User: The target is an endoribonuclease L-PSP family protein from Alphaproteobacteria.

Target sequence: MTNGRGLSPPFFVEGIMTITRIHSGGPYETKVGYCRAVVAGGFVHVAGTVGEGETVEDQCRAALETVRSALDRAGTSLANAVRVTYYLPDRAEFEPCWPILAAAFGDDPPAATMIECGLIDPKYRIEIEVTALAG

Starting nanobody: QVQLQESGGGLEQPGGSLRLSCATSGVISNIRDVGWYRQAPGKQRELVATFWGDYKPAYADFVEGRFTISRDNAKNTVYLQMNGLRPEDTAVYYCHAWTFNDDDGRSRSYWGQGTQVTVSS

Predicted complex (target, then binder):
Amino acid sequence: MTNGRGLSPPFFVEGIMTITRIHSGGPYETKVGYCRAVVAGGFVHVAGTVGEGETVEDQCRAALETVRSALDRAGTSLANAVRVTYYLPDRAEFEPCWPILAAAFGDDPPAATMIECGLIDPKYRIEIEVTALAG
Amino acid sequence: QVQLQESGGGLEQPGGSLRLSCATSGVISNIRDVGWYRQAPGKQRELVATFWGDYKPAYADFVEGRFTISRDNAKNTVYLQMNGLRPEDTAVYYCHAWTFNDDDGRSRSYWGQGTQVTVSS
Repeated sequence: MTNGRGLSPPFFVEGIMTITRIHSGGPYETKVGYCRAVVAGGFVHVAGTVGEGETVEDQCRAALETVRSALDRAGTSLANAVRVTYYLPDRAEFEPCWPILAAAFGDDPPAATMIECGLIDPKYRIEIEVTALAG
Repeated sequence: QVQLQESGGGLEQPGGSLRLSCATSGVISNIRDVGWYRQAPGKQRELVATFWGDYKPAYADFVEGRFTISRDNAKNTVYLQMNGLRPEDTAVYYCHAWTFNDDDGRSRSYWGQGTQVTVSS
């Protein structure tokens, strides 16, 4: 917003300023101060999400299921994703995930970024961060 | 806890067709993905086709529209219709199921014993 209220007062109704936090009970939520997802301003921001699995494909599946569950709890879905970012320690491991990603996003693709970078624990091979429109 | 049984493999001519079946049994309520992989001698196993959750099926690029995955939920069976077979489709085809538990985030892959598909050159 600029310095004034350029939109009508009903657009700025107090409900738009409400922040809803969705918690998953993970061991680090209290320790480092984050939650599974935040609903605010017409969007759902899902925390960066990793999954368990011996292959990058299985980790991708698990991460996406966790993201999907968080979006469901927020009243929206993967079809409403508008931004996705993928973080992988090895860029060559992105291609094995392509069929899974196409099934999840292909009909309603979000804006996407993929970055090669280290993750917080070396066992993780992909981390997925999603923002979706609120339902 | 999940059991997978493939059938329908065999020998075929180039351009021919086969239909693979995979019966699933055991504790199947947590299955989120089910589909087919293949492994040729000396190669790594590669995805052929899969259902992920309730989403439309996904196919590897090499399928090129020749194979169709389908399911009969009443029979807990997944099928792969393989048309336009080529010698490079020769491989052991494995049914694969992937489970995910919403309560604790645990996942697991299950594999059938495989069914041989051979396409003569």

Reply: All structures and outcomes here are computed predictions, untested by experiment.

User: Numbering each chain sequentially, what does the nanobody mutation Ser107→Leu in CDR3 do?

Reply: The variant is predicted to bind worse. Ser107 hydrogen-bonds to the backbone of target Glu52, which a leucine side chain cannot do. The lost bond or the added bulk may be responsible, but the variant has no reliable pose to inspect.

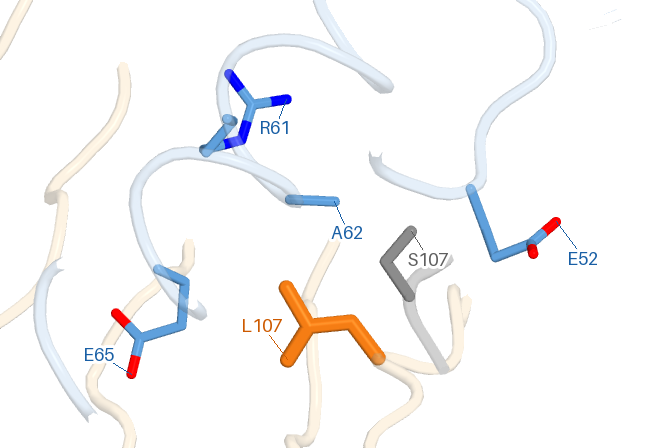
Ser107→Leu is shown with the old side chain in gray, the new one in orange, and target Glu52, Arg61, Ala62 and Glu65 in blue. Only one of the repeated predictions is pictured each time, with dashes for its possible hydrogen bonds; the text goes by what most predictions agree on, which may be fewer bonds.

User: What about Arg32→Leu in CDR1?

Reply: Predicted binding is worse. Arg32 lies against target Glu65 and forms a salt bridge with it, though it is also near the positive target Arg68. The leucine variant cannot be placed with confidence; plausibly the salt bridge is worth more than relief from that repulsion.

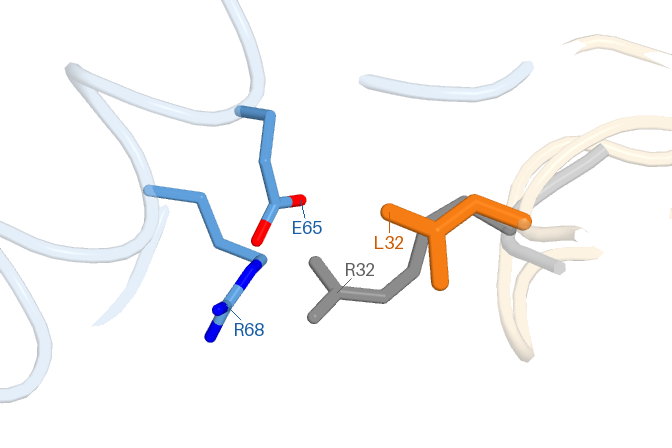
Arg32→Leu is shown beside target Glu65 and Arg68.

User: How does Trp52→Asp in CDR2 fare?

Reply: It is predicted to bind worse. Trp52 covers a hydrophobic patch formed by target Leu64, Leu78 and Ala104. No dependable pose emerges with aspartate, whose small, charged side chain probably makes a poor cover for that surface.

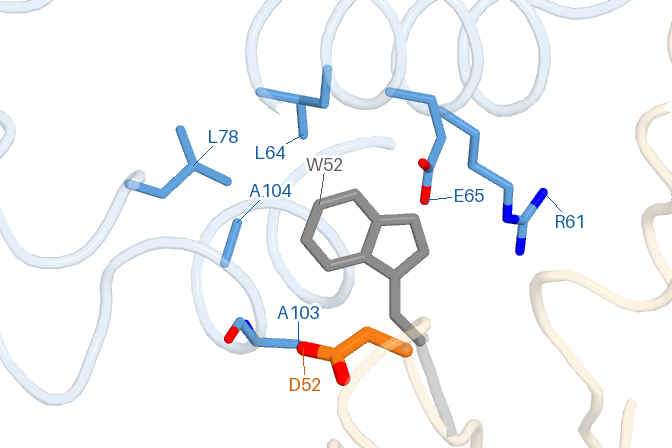
Trp52→Asp is overlaid on the earlier pose, near target Leu64, Leu78 and Ala104.

User: And Ala58→Met, also in CDR2?

Reply: This is expected to bind worse, so the starting nanobody remains the parent sequence. Ala58 rests on target Pro99. Methionine may be too long for a spot that suits a methyl group, although the modelled complex is too uncertain to show a clash.

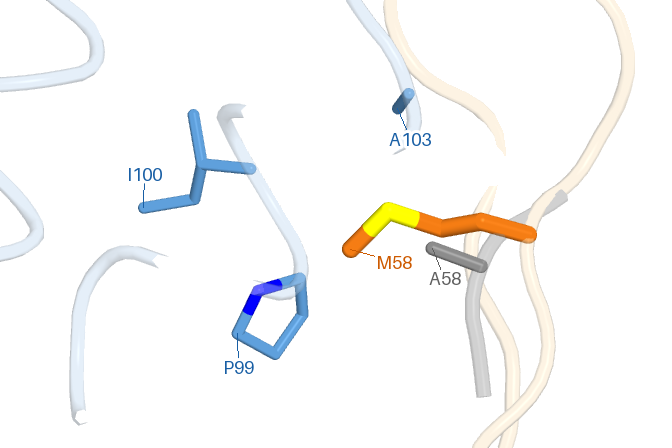
Ala58→Met appears with target Pro99, Ile100 and Ala103.

User: What happens with Tyr55→Ser in the same loop?

Reply: The design is predicted to bind better and becomes the parent sequence. Tyr55 leans on target Leu78, whereas serine only grazes target Ala103. Elsewhere, the nanobody's framework Asp61 gains contact with target Trp98. Since serine itself touches so little, removing the large ring may let the nanobody settle more favorably.

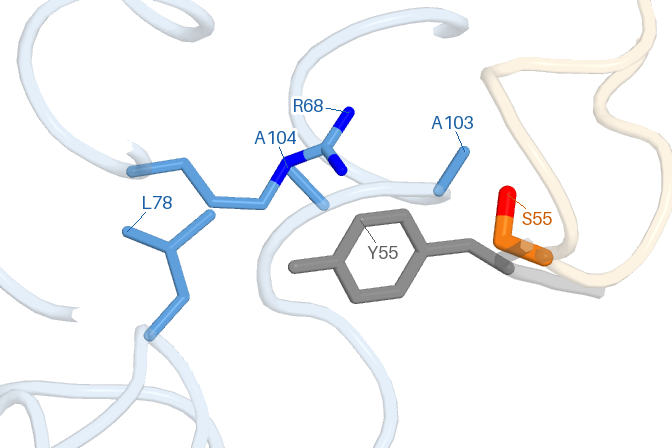
Tyr55→Ser is shown among target Arg68, Leu78, Ala103 and Ala104.

User: On that parent sequence, what does Trp98→Phe in the nanobody's CDR3 do?

Reply: Binding is predicted to be far worse. The nanobody's tryptophan spans Asp58, Arg61, Ala62 and Glu65 along a target helix. The smaller ring may provide too little surface to anchor this version of the interface, and the variant has no trustworthy pose.

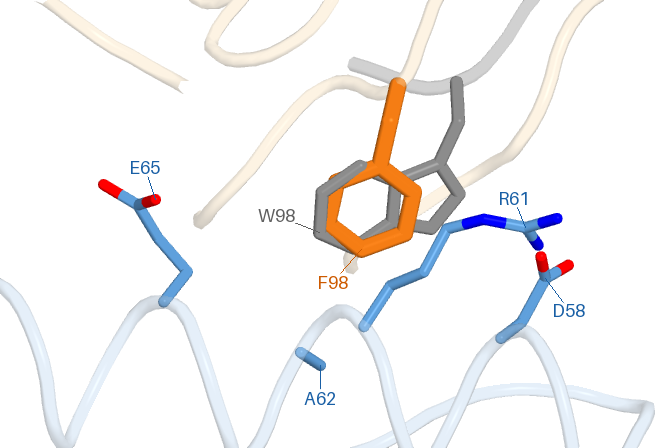
Trp98→Phe is drawn with target Asp58, Arg61, Ala62 and Glu65.

User: How about His96→Glu in CDR3?

Reply: The prediction is worse binding. His96 only brushes target Asp58 and Arg61, and the variant's placement is uncertain. A negative charge near Asp58 could be unfavorable, but such light contacts do not really explain the result.

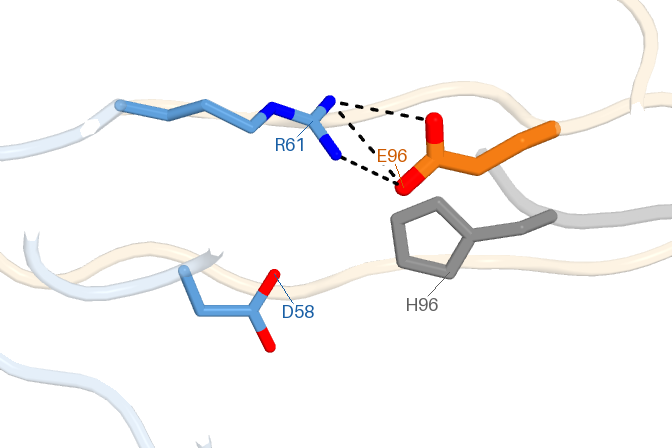
His96→Glu appears beside target Asp58 and Arg61.

User: What comes of Phe100→Leu, further along that loop?

Reply: It is predicted to bind much worse. The nanobody's Phe100 lies against target Ala62 and Glu65, while the leucine variant finds no convincing arrangement. Both side chains are hydrophobic, which suggests that the broad, flat shape of the ring matters on this helix.

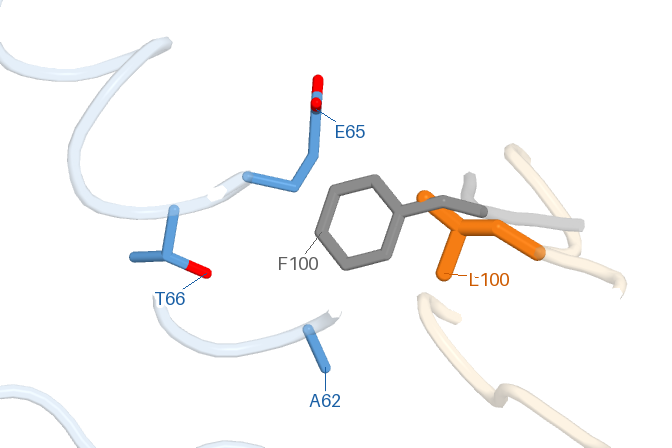
Phe100→Leu is shown with target Ala62, Glu65 and Thr66.

User: And Ser107→Phe?

Reply: Modelled binding is far worse. In the current parent sequence Ser107 hardly reaches target Glu52, so a lost hydrogen bond is an insufficient explanation. Neither leucine nor phenylalanine yields a reliable pose, suggesting that this CDR3 position tolerates hydrophobic bulk poorly.

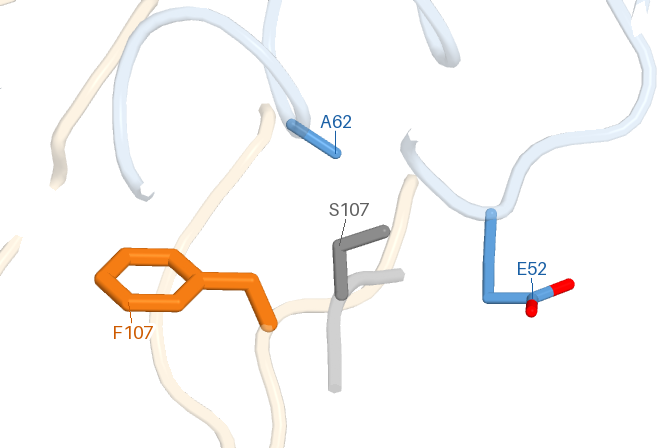
Ser107→Phe is overlaid on the earlier pose, with target Glu52 and Ala62.

User: What does Lys56→Gln in CDR2 do?

Reply: The variant is expected to bind far worse. Lys56 forms a salt bridge with Asp107 in a target loop. Glutamine is polar but uncharged, so losing that pairing is the likely cause, though its own contacts cannot be assigned with confidence.

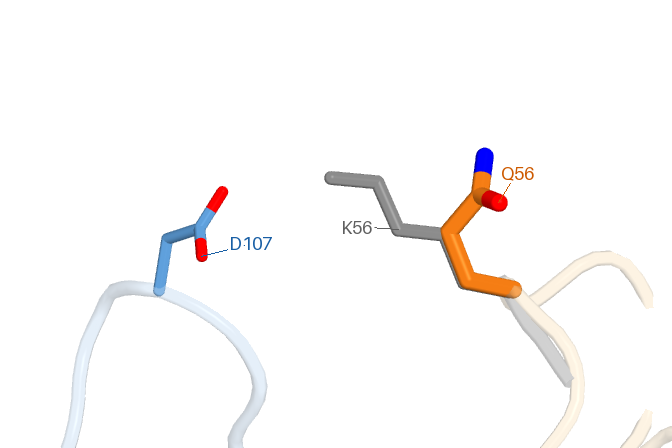
Lys56→Gln is drawn beside target Asp107.

User: How does the trial of Asp33→Phe in CDR1 turn out?

Reply: This design is predicted to bind far better and becomes the parent sequence, retaining Ser55. Asp33 touches target Arg61 and forms a salt bridge with it, but also sits near the negative target Glu65. Phenylalanine keeps contact with Arg61 and reaches target Ile100. The nanobody's Leu47 now meets Ile100 too, and its Trp52 gains packing and a hydrogen bond with Glu65. Added nonpolar contact and less repulsion appear to outweigh the salt bridge.

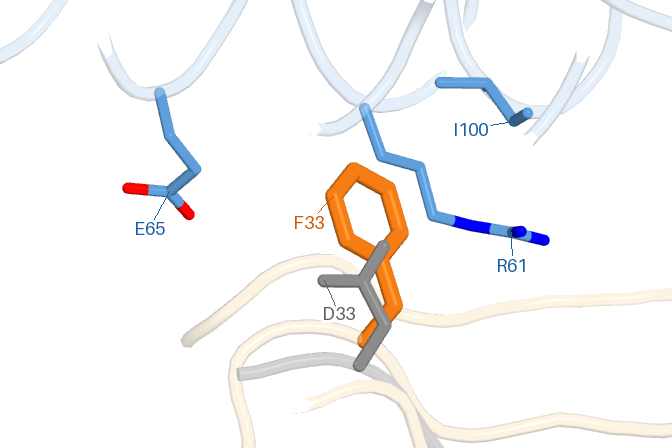
Asp33→Phe is shown with target Arg61, Glu65 and Ile100.

User: What about Ser55→Glu?

Reply: Predicted binding gets worse, so serine stays. In this parent sequence Ser55 sits against target Ala103, which glutamate only skims. The nanobody's Thr50 also loses contact with target Pro99, although its Arg32 is no longer near the like charge of target Arg68. With serine favored over both tyrosine and glutamate, small size may be what suits this position.

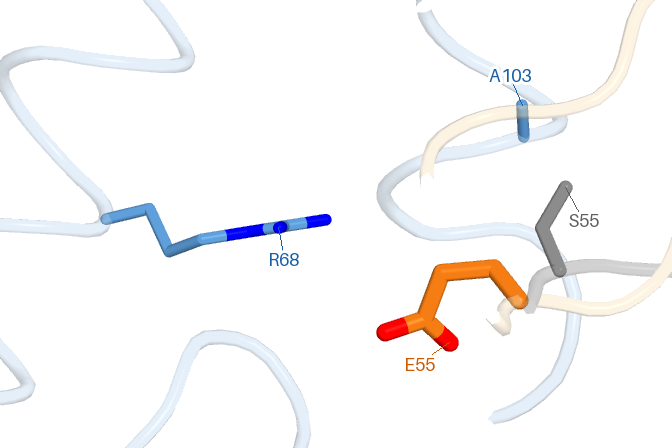
Ser55→Glu appears with target Arg68 and Ala103.

User: And Phe33→Leu?

Reply: It is predicted to bind far worse. Phenylalanine touches target Arg61 and Ile100, whereas leucine holds no consistent contact. The nanobody's Leu47, Thr50 and Trp52 lose their packing against target Ile100, Pro99 and Glu65, respectively, though Trp52 picks up Ile100. Removing the original negative charge therefore seems insufficient; the ring's reach and shape probably matter.

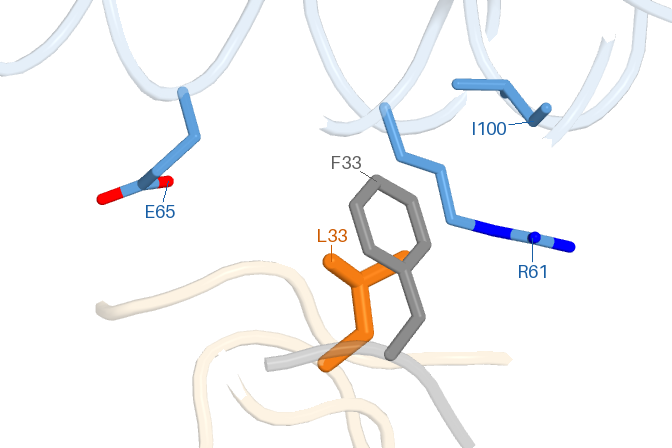
Phe33→Leu is drawn among target Arg61, Glu65 and Ile100.

User: What does Asp102→His in CDR3 change?

Reply: Predicted binding is about the same, and the parent sequence keeps aspartate. Asp102 sits near the like-charged target Glu65, while histidine rests against Glu65 and hydrogen-bonds to it and to target Arg68. The nanobody's Asp61 is also no longer near the negative target Glu95, but its Thr50 loses target Pro99. These changes may cancel out: new hydrogen bonds need not improve the whole interface.

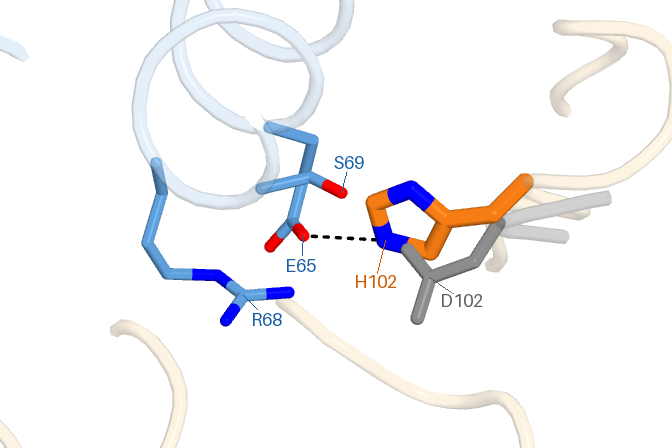
Asp102→His is shown with target Glu65, Arg68 and Ser69.

User: How does the nanobody's Trp98→Phe fare on the current parent sequence?

Reply: Here it is predicted to bind better, and the mutation is carried forward. Tryptophan contacts target Arg61, Ala62 and Glu65; phenylalanine contacts Asp58, Arg61 and Ala62. The nanobody's Tyr37 and His96 close onto Arg61, and its Arg32 onto target Arg68. Meanwhile, its Trp52 gives up packing against target Leu64 and Glu65, and its Ser55 against target Ala103.

The same mutation is predicted to bind far worse when the nanobody has Asp33, and the two parent sequences differ only there. Perhaps Phe33 supports target Arg61 well enough that a smaller ring at 98 lets its neighbors draw closer.

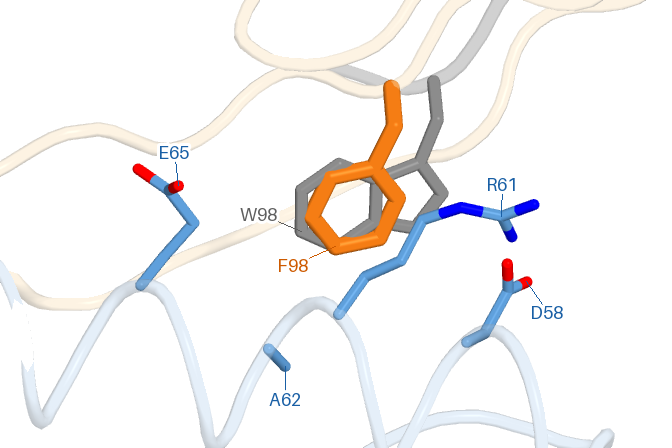
Trp98→Phe appears alongside target Asp58, Arg61, Ala62 and Glu65.

User: Which design is best overall?

Reply: The nanobody carrying Asp33→Phe + Tyr55→Ser + Trp98→Phe, which is predicted to bind far better than the start and has a confidently modelled interface.

Final sequence: QVQLQESGGGLEQPGGSLRLSCATSGVISNIRFVGWYRQAPGKQRELVATFWGDSKPAYADFVEGRFTISRDNAKNTVYLQMNGLRPEDTAVYYCHAFTFNDDDGRSRSYWGQGTQVTVSS

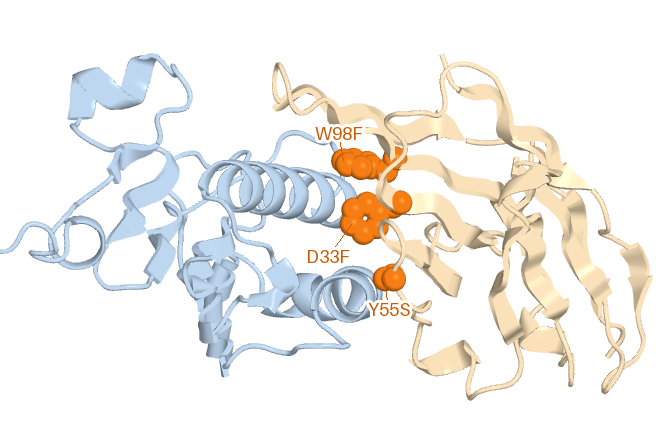
The whole final complex shows the target in pale blue and the nanobody in pale orange, with side chains that differ from the start as orange spheres.

User: What does this target want from a binder?

Reply: The predictions favor aromatic rings along the target helix bearing Arg61 and Glu65. Binder Phe33 bridges those residues and target Ile100, while binder Phe100 covers target Glu65 and Thr66. At binder position 98, phenylalanine is preferred alongside Phe33, but tryptophan alongside Asp33. Binder Trp52 supplies a large ring over target Leu78, Ala103 and Ala104, plus a hydrogen bond to Glu65.

Around those rings, the predictions favor positive side chains at binder positions 32 and 56, facing target Glu65 and Asp107, although Lys56 shows only packing in the final model. Binder Tyr37 and Ser109 hydrogen-bond to target Arg61 and Asp58, and binder Leu47 and Thr50 rest on target Pro99, but no trial tests those positions.

Small side chains are favored at binder positions 55, 58 and 107. The changes to avoid, by these predictions, are added bulk at those sites, leucine in place of the rings at 33 and 100, neutral replacements at 32 and 56, and acidic residues at 33, 52, 55 and 96.